The target is 6-carboxy-5,6,7,8-tetrahydropterin synthase from Actinomycetes.

Target sequence: MYEAGTERGVRAFHTMPDMPPPEGEKHSHDYRLALVVSREQLDEKGMVVDLDVLVGALEDLTKQLQDNDLDEIVAPEIGKEAVTVEDFAHWVHGRIGAAIGTPGATLSVRVYENATEFGGYSGVLA

Starting nanobody, numbered sequentially rather than by an antibody scheme: EVQLVESGGGLVQAGGSLRLSCVASGITVSTSLLAWYRQPPGNERDWVATIYKEATNYADSVKGRFTVSRDNAKNTLYLQMNSLEPEDTATYYCWDFGNNIWGQGTLVTVSS

A model of the two together, with the target as the first chain:
């Protein structure tokens, strides 16, 4: 598989209902969103994906999220009250996938809350 | 308030051409990530093309026939559709990635 990817940091807030403080209260994480697109064959331009579009989409998405509450931005779109890192990864997959237009490629999203631990979602783009 | 308004749809014979317009307000087309989607009757919306700055990308089914462009002075996104086929019959939507806003769509019907 050929791969192309990018990553970007973003600080955002959320609340985990039914948890004691601090998780049960609004708090922030410094997330790192890591994206990898993969294909078995390169396109006619010799690329996996247009990296300018991938980078631009992630930059725009992180600007929308920066210092904002995921429960207000992400949760409504996924029909949930709270946003886990796996749900966040799935939402990022959907938004980035719609922008980059690479049907048949696989997009892998990892959302890191710290240096080493992540929740993720991977799926073939439609 | 962001608004996108598509126009230019209509009835056209197979092999013909149409140019769709998407007039934007509340965003700047030259710096926005914008896309065209289409929804064939009774089907899901399909991606058609994306434009962001200098980058343009197209679905395989439309490559070589469709061209996305914009006029920054008019804050308008265009889709030039050539060599139209009956399978291109759909409602065409423009989409603003940054605000996740869709236009109301414009219907294109391609007769054989």
């Amino acid at each position: 598989m050929y791969e192309a990817g990018t990553e970007r940091g973003v600080r955002a807030f959320h609340t985990m209902p039914d948890m004691p403080p601090p998780e049960g209260e609004k708090h922030s994480h410094d997330y790192r969103l890591a994206l990898v697109v993969s294909r078995e064959q390169l396109d006619e331009k010799g690329m996996v994906v247009d990296l300018d579009v991938l980078v631009g989409a992630l930059e725009d998405l992180t600007k929308q999220l920066q210092d904002n509450d995921l429960d207000e931005i992400v949760a409504p779109e996924i029909g949930k009250e709270a946003v886990t890192v796996e749900d966040f990864a799935h939402w990022v997959h959907g938004r980035i996938g719609a922008a980059i237009g690479t049907p048949g490629a696989t997009l892998s999203v990892r959302v890191y809350e710290n240096a080493t631990e992540f929740g993720g979602y991977s799926g073939v783009l439609a | 308030e962001v608004q996108l308004v598509e126009s230019g749809g209509g009835l056209v014979q197979a092999g013909g051409s149409l140019r769709l317009s998407c007039v934007a307000s509340g965003i700047t087309v030259s710096t926005s990530l914008l896309a065209w989607y289409r929804q064939p009757p009774g089907n899901e919306r399909d991606w058609v093309a994306t434009i962001y700055k200098e980058a343009t990308n197209y679905a395989d089914s439309v490559k070589g026939r469709f061209t996305v462009s914009r006029d920054n002075a008019k804050n308008t996104l265009y889709l030039q559709m050539n060599s139209l086929e009956p399978e291109d019959t759909a409602t065409y939507y423009c989409w603003d990635f940054g605000n996740n806003i869709w236009g109301q769509g414009t219907l294109v019907t391609v007769s054989s």

All structures and outcomes here are computed, so prediction, not an assay, decides how each design fares.

The first design changes Tyr52 to Lys in the binder's CDR2, and the predicted effect on binding is favorable. Tyrosine rests against the target's Gly56. Lysine keeps that contact and adds a salt bridge to the target's Asp60, a likely source of the gain, although nearby contacts also shift: the binder's Asn57 trades the target's Asp50 for Ile100 and Thr102. This becomes the working design.

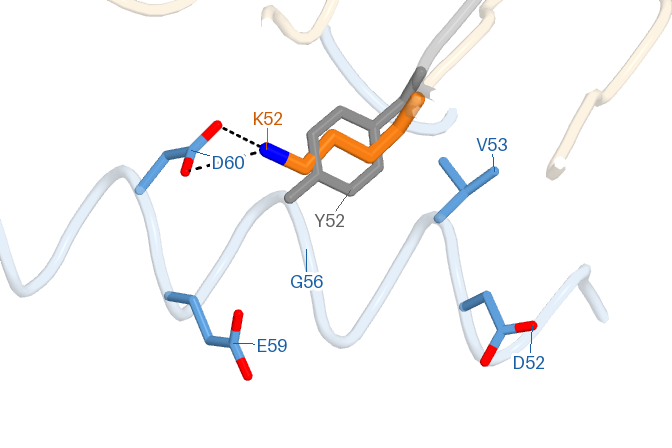
Tyr52 to Lys near the target's Gly56 and Asp60, with the old side chain gray, the new one orange and target residues blue. Throughout, dashed lines are the polar contacts of just the one model drawn; some don't hold up in repeat predictions, and the text doesn't count them.

Thr50 to Leu, also in CDR2, probably brings a large loss in computed affinity. Threonine hydrogen-bonds to the backbone of the target's Ala99, whereas the leucine variant has no reliable placement on the target. Leucine is bulkier and has no hydroxyl, and either difference could matter. Thr50 stays.

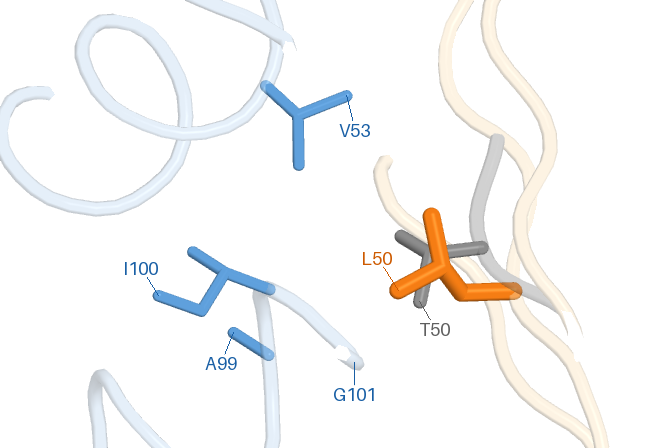
Thr50 to Leu beside the target's Val53, Ala99 and Ile100.

Relative to the working design, Gly98 to Val in CDR3 makes the nanobody a better predicted binder. Glycine offers only a backbone hydrogen bond to the target's Gln64. Valine retains it, adds another to the target's Arg95, and lays its side chain against Asp60 and Gln64. A branched residue may both fill empty space and steady the loop. Val98 is carried forward.

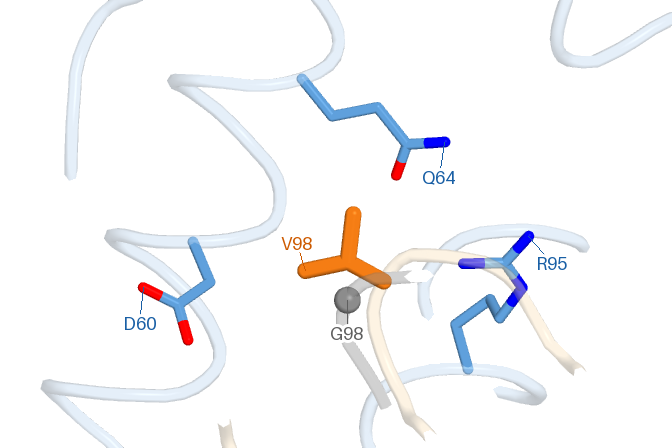
Gly98 to Val among the target's Asp60, Gln64 and Arg95.

Modeling suggests that Trp95 to Glu with Phe97 to Gln, both in CDR3, greatly loosens binding. The tryptophan covers the target's Ala98 and Ala99, while the phenylalanine sits among its Ala57, Asp60, Leu61, Arg95 and Ala99. With both rings replaced, no dependable complex emerges. Polar side chains probably suit this largely nonpolar patch poorly, but the blame cannot be divided between them. Both mutations are dropped.

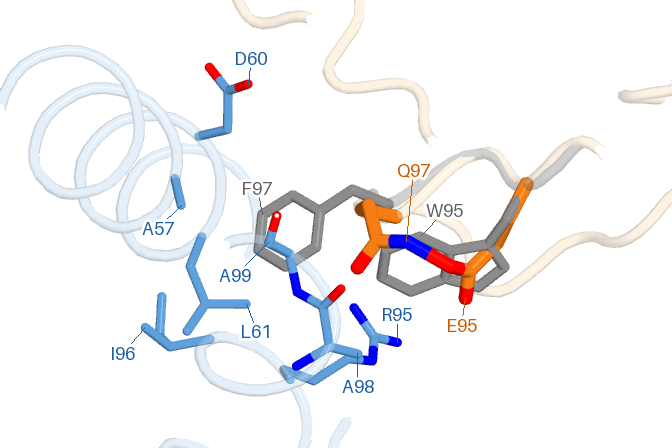
Trp95 to Glu and Phe97 to Gln, laid onto the earlier design's pose by the target's Ala57, Leu61, Ala98 and Ala99.

Phe97 to Trp is predicted to weaken the interface severely. The residue remains aromatic, yet the binder loses its well-defined position. Phenylalanine lies between two target helices, one bearing Ala57 and Leu61 and the other Arg95 and Ala99, and the larger indole may not fit there. The working design keeps Phe97.

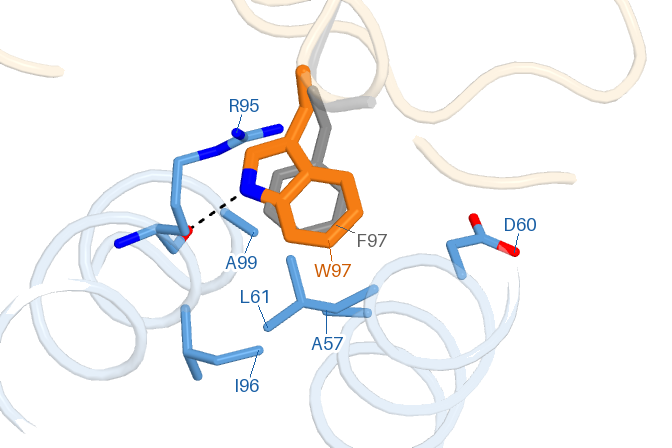
Phe97 to Trp amid the target's Ala57, Leu61, Arg95 and Ala99.

For the binder carrying Thr56 to Ile in CDR2 together with Phe97 to Trp, computed association is strongly disfavored. Thr56 only grazes the target's Asp50 and Val53, and the double mutant yields no trustworthy pose. Since Trp97 alone has the same effect, the result says little about Ile56 except that it offers no rescue. The pair is set aside.

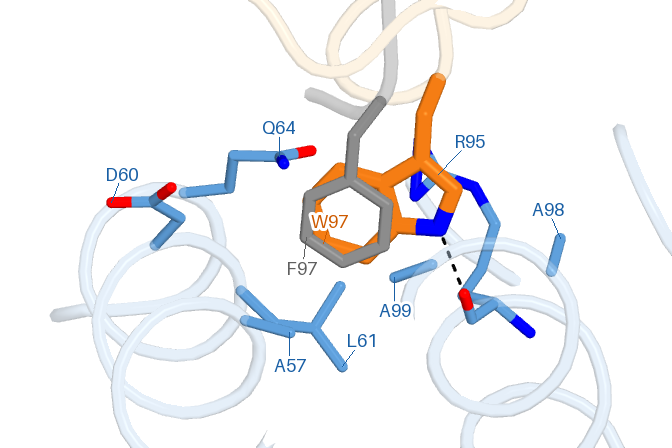
Phe97 to Trp, one of this design's two mutations, near the target's Ala57, Leu61 and Arg95.

Pairing Thr56 to Ile with Val98 to Ile has a favorable predicted effect. Ile56 makes no lasting contact with the target. Ile98 preserves valine's packing and backbone hydrogen bonds, and its extra carbon reaches the target's Leu61. Elsewhere, the binder's Phe97 gains the target's Ile96, and Asn57 returns to Asp50 as contacts with the target's Ile100 fade. Fuller nonpolar packing around CDR3 is a plausible explanation, but neither mutation is tested alone. Both enter the working design.

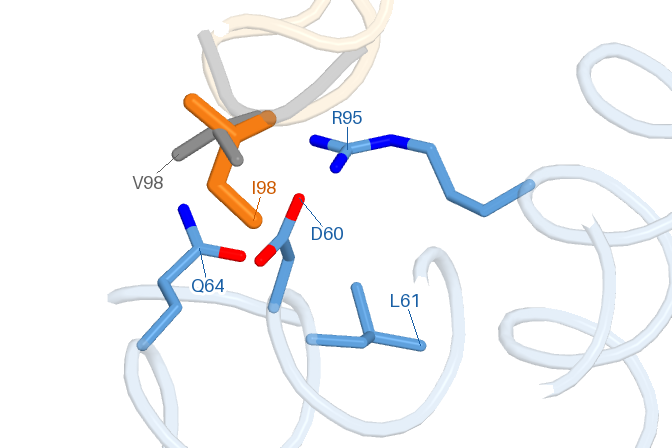
Val98 to Ile, one of this design's two mutations, by the target's Asp60, Leu61, Gln64 and Arg95.

Thr50 to Ser reads as a large loss in predicted affinity. Serine makes the same hydrogen bond to the backbone of the target's Ala99, so the contacts do not explain the result. Threonine's methyl group may fill a small space or hold the hydroxyl in position. Taken with the leucine result, this suggests that shape matters here as well as hydrogen bonding, and Thr50 is retained.

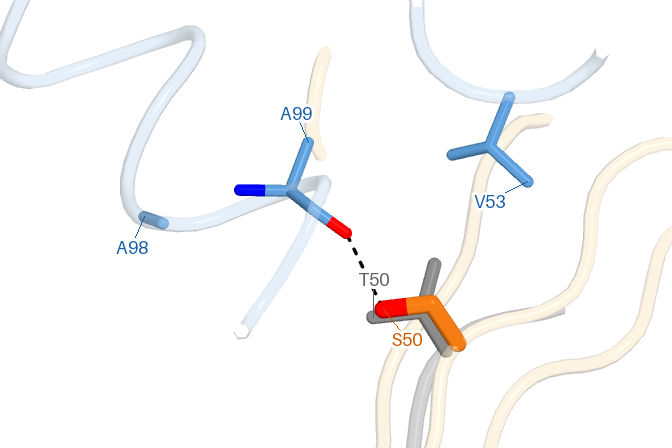
Thr50 to Ser next to the target's Val53, Ala98 and Ala99.

Ala55 to Tyr in CDR2 gives a roughly equivalent binder in the prediction. Alanine skims the target's Asp50, Asp52 and Val53, while tyrosine settles against Asp52. A ring lying on a charged residue at the edge of the interface probably gains little from burial. The working design is unchanged.

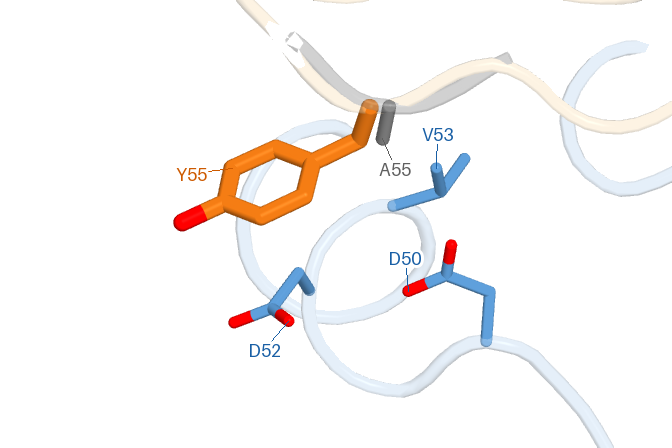
Ala55 to Tyr near the target's Asp50, Asp52 and Val53.

The modeled complex suggests that Lys52 to Tyr with Ile98 to Arg leaves binding about where it was. Tyr52 still touches the target's Gly56 but gives up the salt bridge to Asp60, and Arg98 forms one with that same aspartate. Arginine also lacks isoleucine's contact with the target's Leu61 and its backbone bond to Arg95. The new charge pair may offset these losses, which would mean Asp60 can be served from either loop. Lys52 and Ile98 remain.

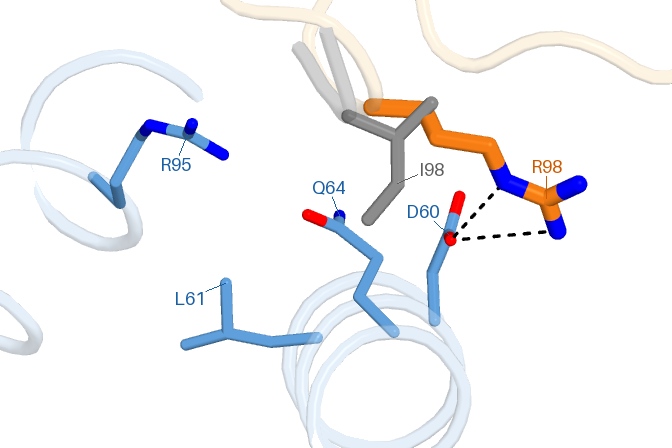
Ile98 to Arg, one of this design's two mutations, beside the target's Asp60, Gln64 and Arg95.

Ile98 to Gly weakens the computed interface sharply. Isoleucine lies against the target's Asp60, Leu61 and Gln64, with backbone bonds to Gln64 and Arg95; glycine only brushes those last two. This agrees with the earlier gain from valine and suggests that a side chain here supplies packing and helps hold the backbone in place. The reversion is discarded.

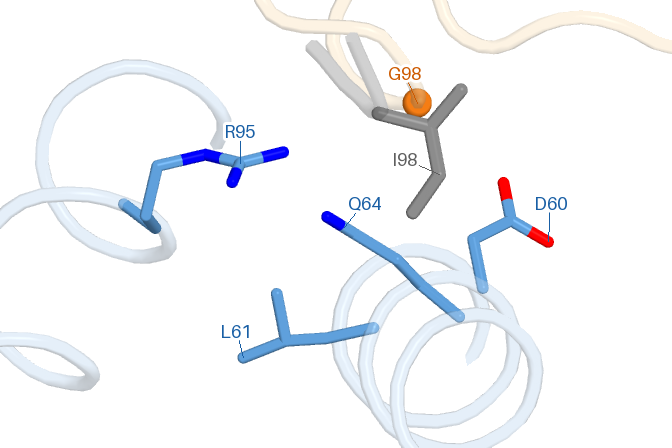
Ile98 to Gly facing the target's Asp60, Leu61, Gln64 and Arg95.

With Ile98 to Phe, predicted association is disfavored relative to the working design. The ring still meets the target's Asp60 and Gln64, but the Leu61 contact and the backbone bond to Gln64 disappear. The binder's Lys52 also leaves the target's Gly56, and Phe97 leaves Ile96. Because long, flexible arginine is tolerated here, at least alongside Tyr52, the trouble is more likely the ring's rigid breadth than size alone. Ile98 stays.

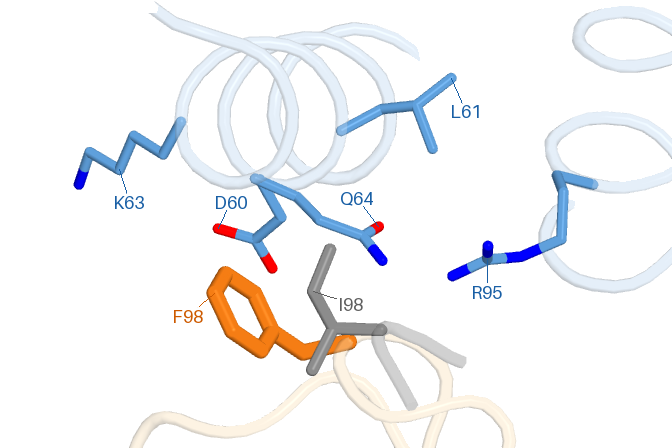
Ile98 to Phe near the target's Asp60, Leu61 and Gln64.

Asn57 to Trp in CDR2 has essentially no predicted effect on binding. Asparagine touches and hydrogen-bonds to the target's Asp50. Tryptophan spreads across the target's Asp43, Met47, Val49, Asp50 and Ile100, with hydrogen bonds to Thr102 and the Ile100 backbone. Meanwhile CDR3 loses packing against the target's Leu61, Arg95 and Ile96, so gains on one side may be paid for on the other. The mutation is not adopted.

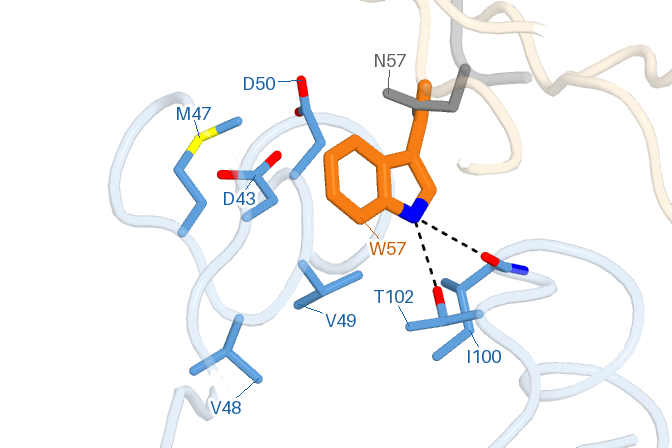
Asn57 to Trp among the target's Asp43, Met47, Val49, Asp50, Ile100 and Thr102.

Leu33 to Gln in CDR1 likely costs a great deal of modeled affinity. Leucine spans the target's Ala57 and Ala99, and with glutamine the prediction cannot settle on a bound arrangement. The two side chains are similar in size, which points to polarity: alanine methyl groups offer an amide no hydrogen-bonding partner. Leu33 is kept.

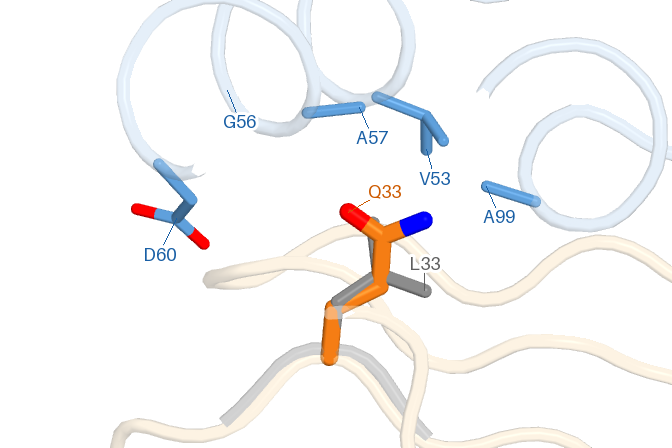
Leu33 to Gln, laid onto the earlier design's pose near the target's Ala57 and Ala99.

Against the working design, Phe97 to Ser makes a far poorer predicted binder. The phenyl ring contacts the target's Ala57, Leu61, Arg95, Ile96 and Ala99, while the serine variant finds no convincing pose. A small hydroxyl side chain would presumably leave this hydrophobic hollow empty. The mutation is rejected.

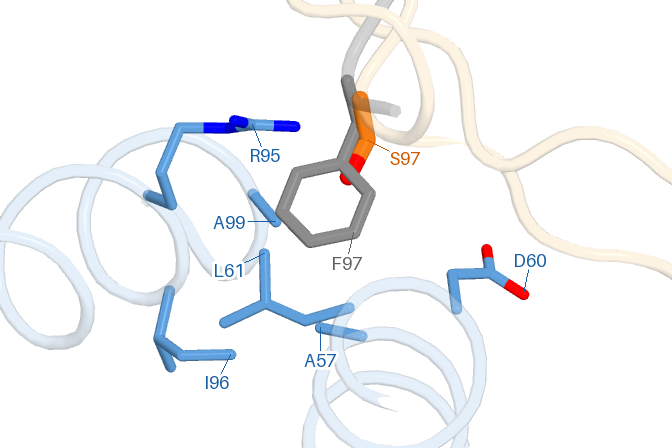
Phe97 to Ser amid the target's Ala57, Leu61, Ile96 and Ala99.

Modeling indicates that Ile98 to Leu makes no real difference to binding. Leucine keeps the packing on the target's Asp60 and Gln64 and the backbone bonds to Gln64 and Arg95, losing only Leu61. That contact therefore seems dispensable, and the position accepts either aliphatic shape. The working design continues with isoleucine.

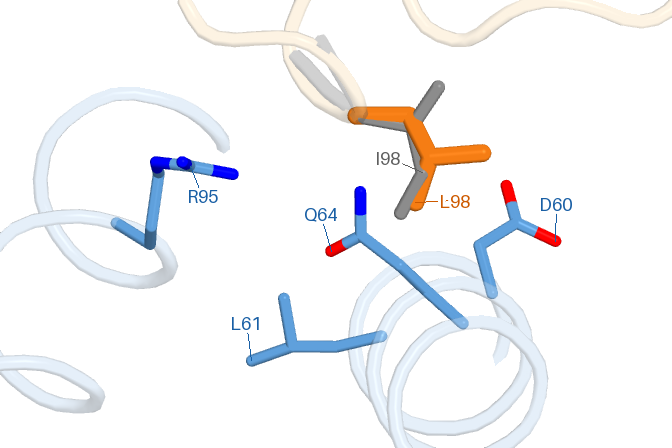
Ile98 to Leu by the target's Asp60, Leu61, Gln64 and Arg95.

Thr50 to Ile combined with Ala55 to Lys is computed to weaken the interface greatly. Isoleucine cannot make threonine's hydrogen bond to the target's Ala99, and lysine replaces an alanine that lightly touches the target's Asp50, Asp52 and Val53. No credible complex results, despite those nearby acids. The other substitutions at position 50 make Ile50 the likelier cause, though this design cannot separate the two. Neither is carried forward.

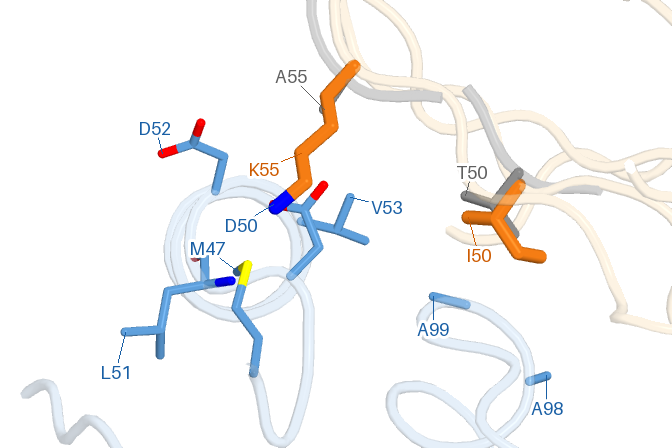
Thr50 to Ile and Ala55 to Lys, laid onto the earlier design's pose near the target's Asp50, Asp52, Val53 and Ala99.

For the binder with Phe97 to Val, predicted association is heavily disfavored. Valine is nonpolar, but it is probably too short to bridge the target's Ala57, Leu61, Ile96 and Ala99 as the ring does, and the binder's placement is again uncertain. With smaller and larger replacements both faring badly, the site appears to select for phenylalanine's size and shape. Phe97 stays.

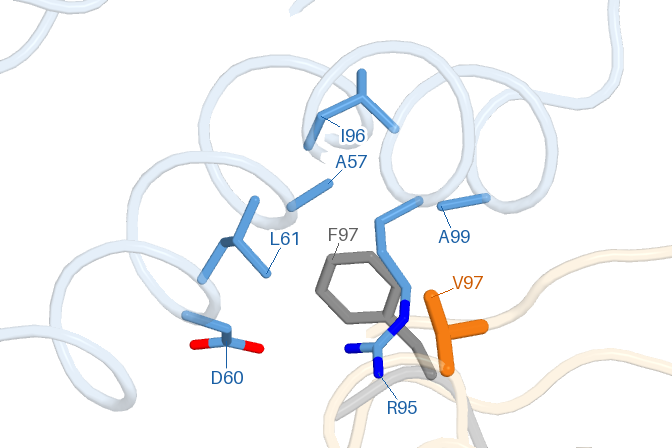
Phe97 to Val among the target's Ala57, Leu61, Ile96 and Ala99.

The best design overall carries Tyr52 to Lys, Thr56 to Ile and Gly98 to Ile. Its interface is modeled with confidence, and it is predicted to bind far better than the starting nanobody.

Final sequence: EVQLVESGGGLVQAGGSLRLSCVASGITVSTSLLAWYRQPPGNERDWVATIKKEAINYADSVKGRFTVSRDNAKNTLYLQMNSLEPEDTATYYCWDFINNIWGQGTLVTVSS

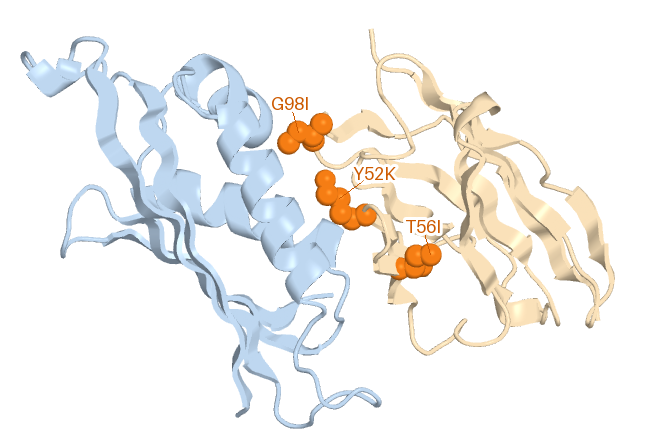
The whole final complex, with the target pale blue, the binder pale orange and side chains that differ from the start as orange spheres.

The predictions favor a binder that closely covers the target's nonpolar patch of Ala57, Leu61, Ile96, Ala98 and Ala99. That means phenylalanine at binder position 97, leucine at 33 and probably tryptophan at 95, which is changed only as part of a pair. Position 50 favors threonine, hydrogen-bonded to the target's Ala99 backbone. The binder's framework adds contacts that go untested: Tyr37 with the target's Ala98, Trp47 with Gly101 and Pro103, and Lys63 with Glu44.

Beside this core, the predictions favor a positive charge within reach of the target's Asp60, as Lys52 provides, and a medium aliphatic residue such as isoleucine or leucine at binder position 98, with its backbone bonded to the target's Gln64 and Arg95. They disfavor polar residues on the nonpolar patch, any replacement tried for Thr50 or Phe97, and glycine or phenylalanine at 98. Larger aromatics at binder positions 55 and 57 are tolerated, but their added contact brings no predicted gain.